Researcher: The target is a cupin type-2 domain-containing protein from Prochlorococcus.

Target sequence: MLQKIFSLIAFMAFSLMSYAPSAIAVEDKPPVDVQELFTSTKPIYGESFTYPEGKGEMRLYKVDVQPGGIVPLHFHEAPLTSYIEEGQLTLKTKKGKSTTFREGDSFVLSADTPPHTMANNGKVPAVMWVTVAAAEGVPTLTNVEG

Starting minibinder: DFADDFFSSSEQAREIFDRLSPEEQERALEAIREAMRKNPGGPLVFYFKLDDSGTIRLYANGKLIFEREA

A model of the two together, with the target as the first chain:
């Protein structure tokens, strides 16, 4: 009698665990979701890029730019991918080419991209995430002093 | 010219900068150059703010680098 009661309790507990509402959560969202947000071989105002030689160093930046904020004229030796999470940023080359990137946009900058500024010409804060595929001793950017 | 390259990308920053006297403009530009020398390889964001009192402040990566009171 005791062993039959114990076996019934274990069965009921196992059945309750199997009935847990995890199925409700799965119906609303898949348990795994993979979305490719961006892929490119072509940097802005350039044709191609290569990765630097040497010991690799990956870098990740969050760049917050208030309305009217400026990243001064610079260039890159290492390639980078940028993603605009919020607001907008305008890239302007020394020769006057201009592109505005907005929320949800991704792009590549590299050594093939001419020297440029980045500015927030919008009315709200901009948030940009930058991943740099660098090597040890290669700077994220080099400023151009006029 | 450095100032032309710097301010050509933002009318907002140019308008605030133009409120400064020539001597004050030179101080602000030197503060910008010094901040660039102190952070030679990383992202550097400059921000001009004009408040309601007429005070102008300049920040580099959120750090105050120049101030002119009204």
């Amino acid at each position: 009698m005791l062993q039959k009661i114990f076996s019934l309790i274990a069965f009921m507990a196992f059945s309750l665990m199997s009935y847990a509402p995890s199925a409700i959560a799965v119906e609303d969202k898949p348990p795994v979701d993979v979305q490719e947000l961006f892929t490119s071989t072509k940097p802005i105002y350039g044709e191609s890029f290569t990765y630097p030689e040497g010991k690799g160093e990956m870098r990740l930046y969050k760049v917050d730019v208030q309305p009217g904020g400026i990243v001064p004229l610079h260039f890159h030796e290492a390639p980078l991918t940028s993603y605009i999470e919020e607001g907008q940023l305008t890239l302007k080359t020394k020769k006057g080419k201009s592109t505005t990137f907005r929320e949800g946009d991704s792009f590549v900058l590299s050594a093939d991209t001419p020297p440029h500024t980045m500015a927030n010409n919008g009315k709200v804060p901009a948030v940009m995430w930058v991943t740099v595929a660098a090597a040890e001793g290669v700077p994220t950017l080099t400023n151009v002093e006029g | 010219d450095f100032a032309d390259d710097f301010f050509s990308s933002s009318e907002q920053a140019r308008e605030i900068f133009d409120r400064l006297s020539p001597e004050e403009q030179e101080r602000a530009l030197e503060a910008i150059r010094e901040a660039m020398r102190k952070n030679p390889g990383g992202p550097l964001v400059f921000y001009f703010k004009l408040d309601d009192s007429g005070t102008i402040r300049l920040y580099a990566n959120g750090k105050l680098i120049f101030e002119r009171e009204a």

Modeller: All structures and outcomes here are computed rather than measured, so real binding may differ.

Researcher: The first variant has F2Y and F46W. The binder's F2 grazes target G146, while F46 rests on target P72 and shares a backbone hydrogen bond with I70. What happens?

Modeller: It comes out far behind the starting design in the prediction. Y2 lies against E145 and G146, and W46 adds side-chain contact with I70, but binder F6 loses I70. The larger ring may displace its neighbour, though either substitution could be responsible.

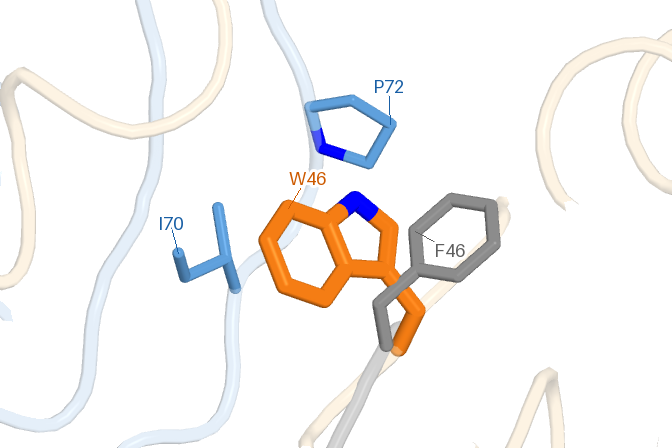
Binder F46W beside target I70 and P72, with the old side chain gray, the new one orange and target residues blue. These views use one predicted model apiece and draw its polar contacts as dashes; some don't hold up in repeat predictions, and the text doesn't count them.

Researcher: What about F2N with E11A? Binder E11 only brushes target N121.

Modeller: The prediction puts this behind the start. Neither new residue holds a steady target contact, but the old contacts were faint and explain little.

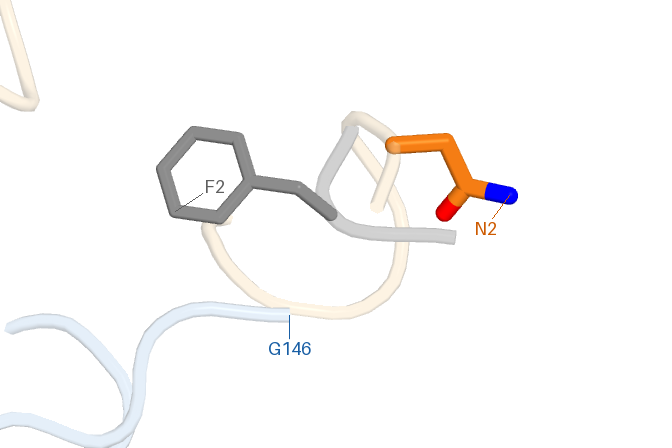
Binder F2N near target G146.

Researcher: Next are F6Y and N39D. Binder F6, in the first helix, covers target I70 and P72, and N39 skims N143.

Modeller: This variant falls far behind. Y6 keeps only P72, and D39 has no steady contact. A hydroxyl may suit that nonpolar patch poorly, but the new charge could also matter.

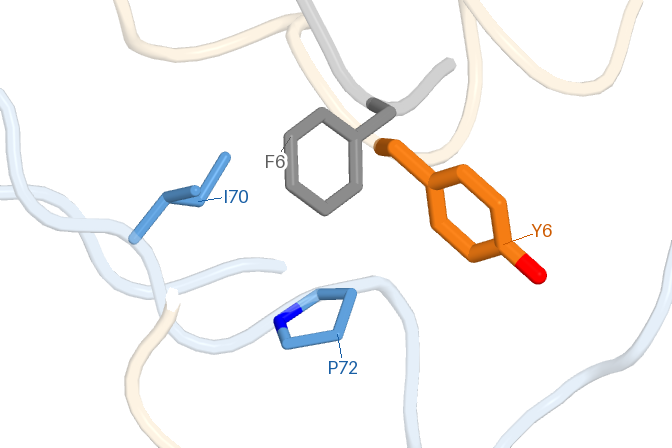
Binder F6Y with target I70 and P72.

Researcher: And Q12M with G42E? Binder Q12, in the second helix, touches target G68 and hydrogen-bonds to the G122 backbone. G42, in a loop, grazes L141.

Modeller: That comes out ahead in the prediction and becomes the current lead. M12 trades the hydrogen bond for contact with P67, keeping G68. E42 still only grazes L141, but binder P43 now leans on it, while G41 loses its backbone bond there. Nonpolar contact at 12 or a shifted loop could explain the gain.

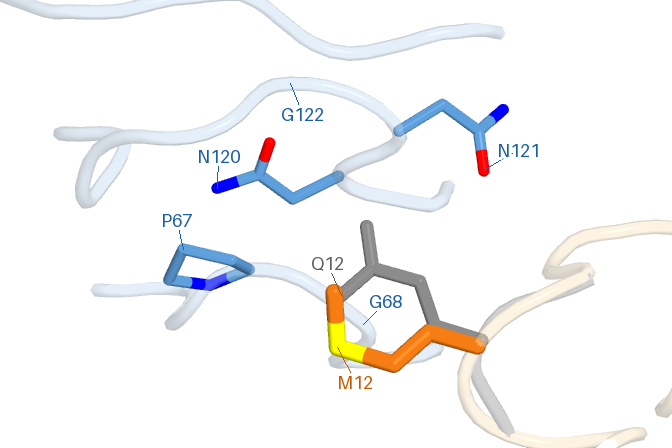
Binder Q12M with target P67, G68, N120, N121 and G122.

Researcher: On that lead, how do G41I and F46L fare? Binder G41 lightly touches target P139, T140 and L141, and F46 sits on P72.

Modeller: They trail the current lead. I41 meets P139, L46 keeps the I70 backbone bond and P72, and binder R37 gains a salt bridge to E145. Binder M36 loses N143, however. Leucine may cover the proline less well, or the loop may need glycine's flexibility.

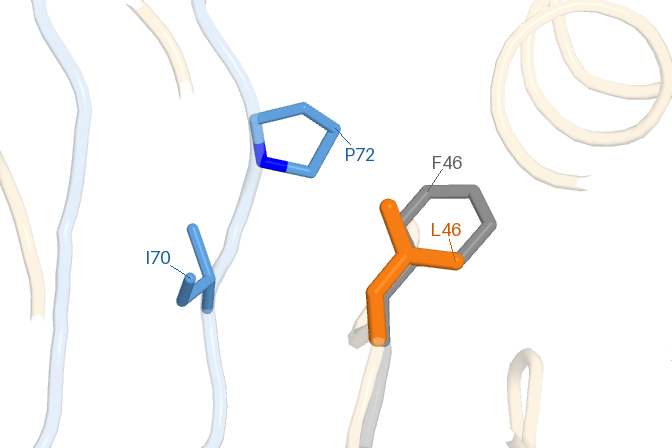
Binder F46L beside target I70 and P72.

Researcher: Suppose E42G restores the glycine, alongside L44F. Binder E42 grazes target L141, and L44 skims I70, V71 and P72.

Modeller: The pair lands far behind. Both new residues touch the target only lightly, and binder P43 loses T140 and L141. The loop probably sits less well, through either substitution or both.

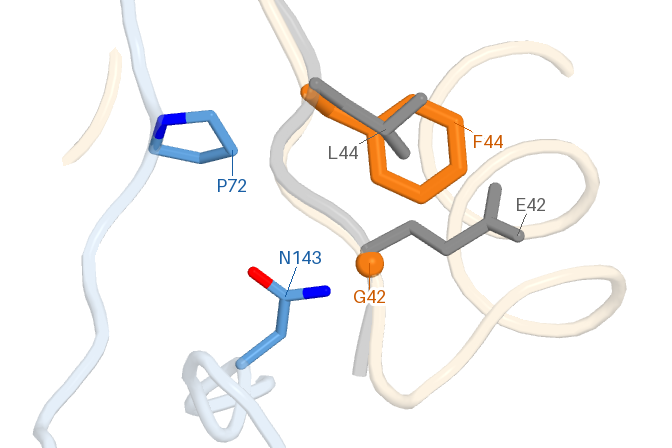
Binder L44F and E42G with target P72 and N143.

Researcher: Now D5E and E11R. Binder D5 forms a salt bridge with target K94, while E11 has no steady contact in the current lead.

Modeller: The prediction is about level, so the lead stays. E5 rests against L73 and K94 without the bridge, and R11 brushes N121. The bridge seems dispensable here.

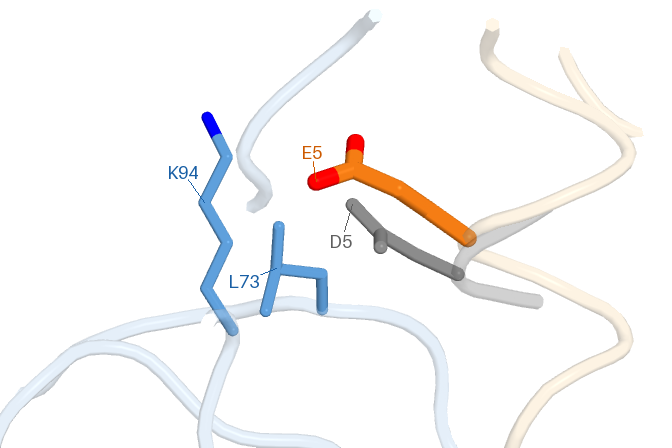
Binder D5E with target L73 and K94.

Researcher: What if F6V shrinks the side chain covering target I70 and P72, with E11Y at the idle position?

Modeller: They draw roughly even and are not kept. V6 reaches only P72, and Y11 grazes N121. Binder F7 takes up I70, which may compensate.

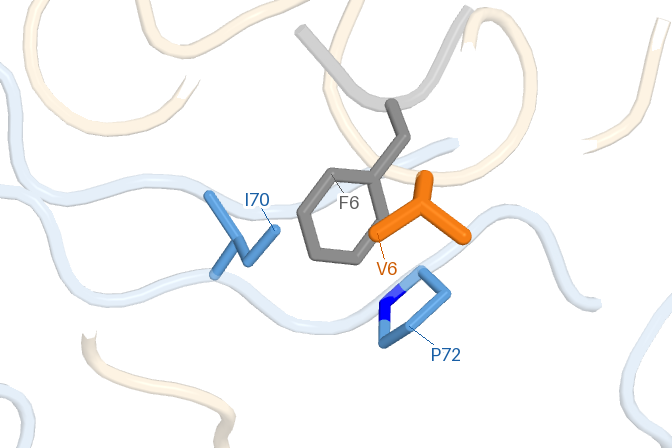
Binder F6V with target I70 and P72.

Researcher: How about E42P alone, where the binder's glutamate just reaches target L141?

Modeller: It comes out behind in the prediction. P42 brushes Y61 and L141. Binder G41 regains its backbone bond to L141, but P43 leaves L141 for V63. Proline's restricted backbone may hold the loop less favorably.

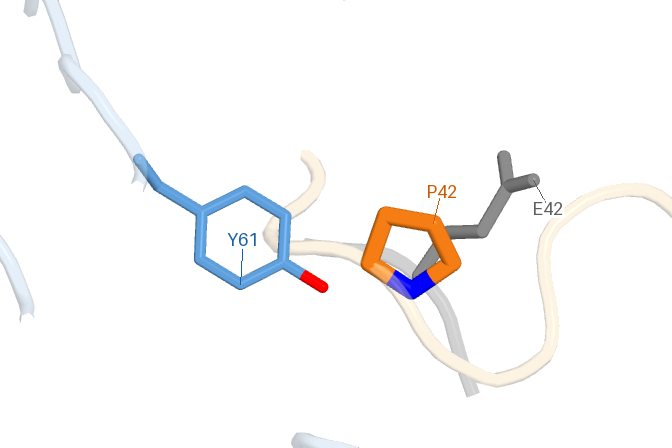
Binder E42P near target Y61.

Researcher: Y47F removes a hydroxyl from the binder strand residue lying against target Q66. Does it matter?

Modeller: The prediction hardly moves, and the lead stands. F47 still lies against Q66, so the hydroxyl appears to add little.

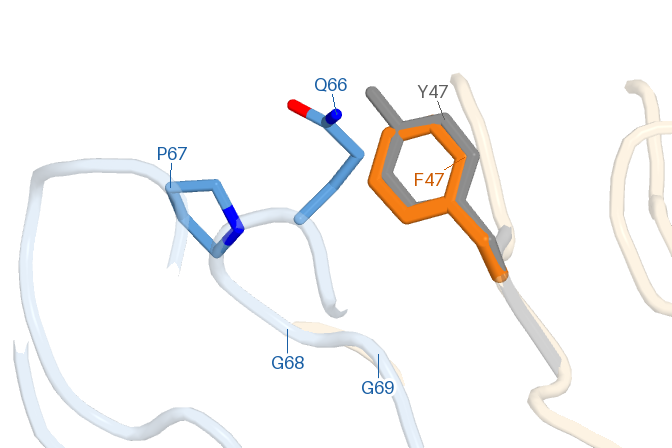
Binder Y47F with target Q66, P67, G68 and G69.

Researcher: Then F46D, at the binder ring that rests on target P72?

Modeller: That drops far behind the current lead. D46 keeps the backbone bond to I70 but loses P72, and new contacts from binder M36 and R37 to E145 do not make up for it. A short, charged side chain is probably a poor cover for this nonpolar surface.

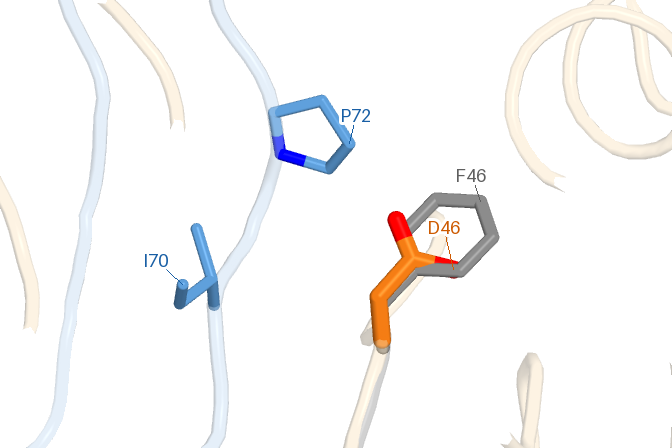
Binder F46D beside target I70 and P72.

Researcher: What does A13L do? The binder's alanine, in the second helix, lightly touches target G68 and I70.

Modeller: The prediction places it far behind. L13 presses against both, but binder S10 loses I70. There is probably too little room, so leucine may wedge the helix away.

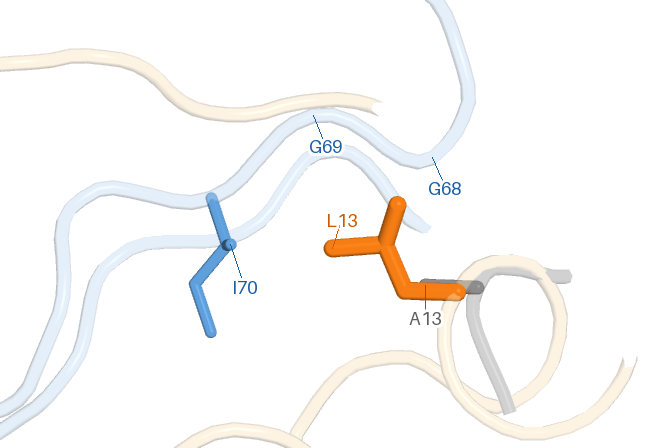
Binder A13L with target G68, G69 and I70.

Researcher: And P43I? That binder loop proline sits against target Y61, T140 and L141.

Modeller: This variant comes out ahead and is the new current lead. I43 keeps those contacts and adds V63. Its branched, nonpolar side chain likely fills this largely hydrophobic site more completely.

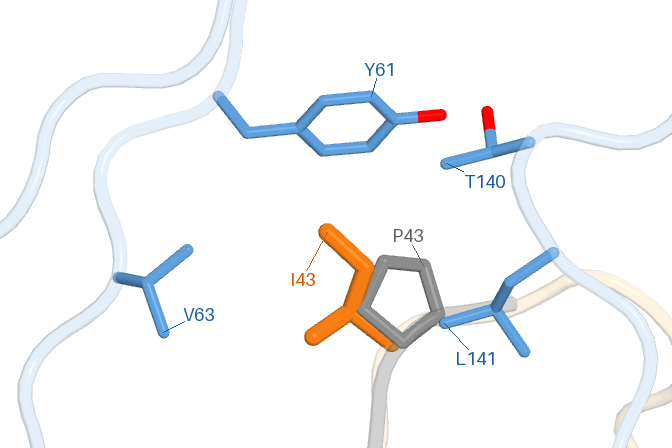
Binder P43I with target Y61, V63, T140 and L141.

Researcher: From there, take M12F with L44F. Binder M12 lies on target P67 and G68, and L44 skims I70, V71 and P72.

Modeller: Together they fall behind. F12 loses P67, and F44 gains nothing. A rigid ring may follow the surface less well than methionine, though L44F, present in an earlier losing pair too, could be the cause.

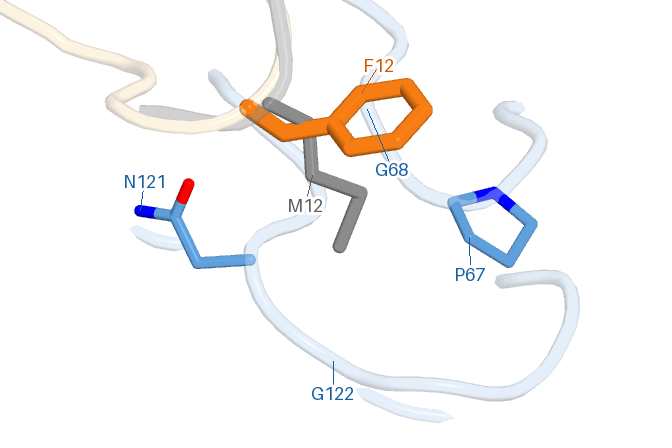
Binder M12F with target P67, G68, N121 and G122.

Researcher: What about F6L and Y47S? Binder F6 covers target I70 and P72, and Y47 meets Q66.

Modeller: The prediction is about even, leaving the lead in place. L6 keeps both contacts, while S47 gives up Q66 and merely brushes G69. Neither aromatic ring appears essential.

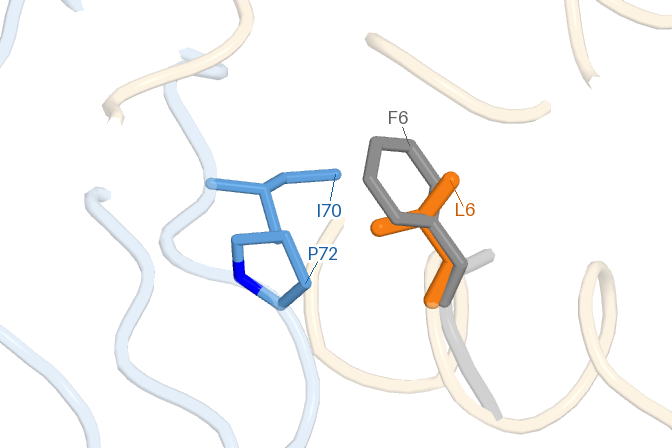
Binder F6L with target I70 and P72.

Researcher: And S10A, where the binder's loop serine touches target I70?

Modeller: It comes out behind in the prediction. A10 still touches I70, and binder S9 gains contact with K92, so the contacts don't explain the loss. Serine's hydroxyl might help shape the turn between the helices.

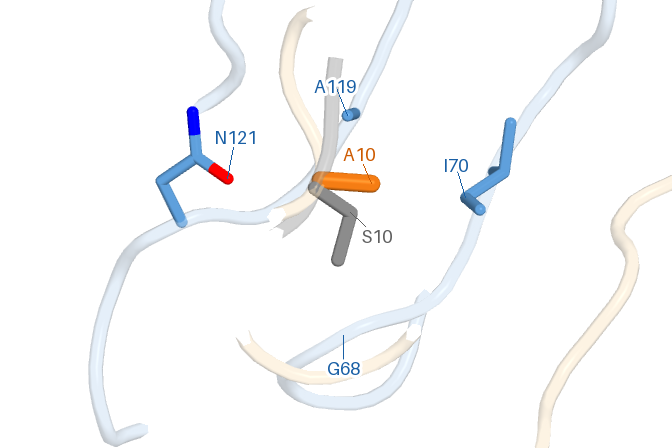
Binder S10A with target G68, I70, A119 and N121.

Researcher: Which design is best overall?

Modeller: The one carrying Q12M, G42E and P43I. It comes out far ahead of the start, with a confidently predicted interface.

Final minibinder: DFADDFFSSSEMAREIFDRLSPEEQERALEAIREAMRKNPGEILVFYFKLDDSGTIRLYANGKLIFEREA

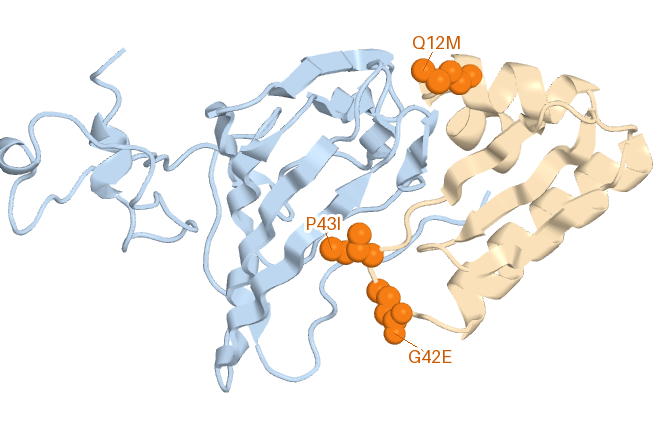
The final complex, with the target pale blue, the binder pale orange and the side chains that differ from the start as orange spheres.

Researcher: So what does this target want from a binder?

Modeller: The predictions favor nonpolar contact around a backbone hydrogen bond between binder residue 46 and target I70. Phenylalanine is the favored choice at 46, covering P72, and isoleucine at 43, against Y61, V63, T140 and L141. Methionine at 12, over P67 and G68, and glutamate at 42 are favored as a pair. Position 6 seems to accept phenylalanine, leucine or valine, while 13 prefers alanine to leucine and 10 prefers serine to alanine.

Binder V45 also rests on target V65 and G69, M36 on P72 and N143, and S8 and S9 form backbone hydrogen bonds to K92 and N121, though none of these is varied. Binder positions 5, 11 and 47 look tolerant.

The predictions argue against aspartate at 46, bulk at 13 and proline at 42. Tyrosine at 6 and phenylalanine at 44 are suspect, but only from paired substitutions. Added contacts are a poor guide when they come at a neighbouring residue's expense.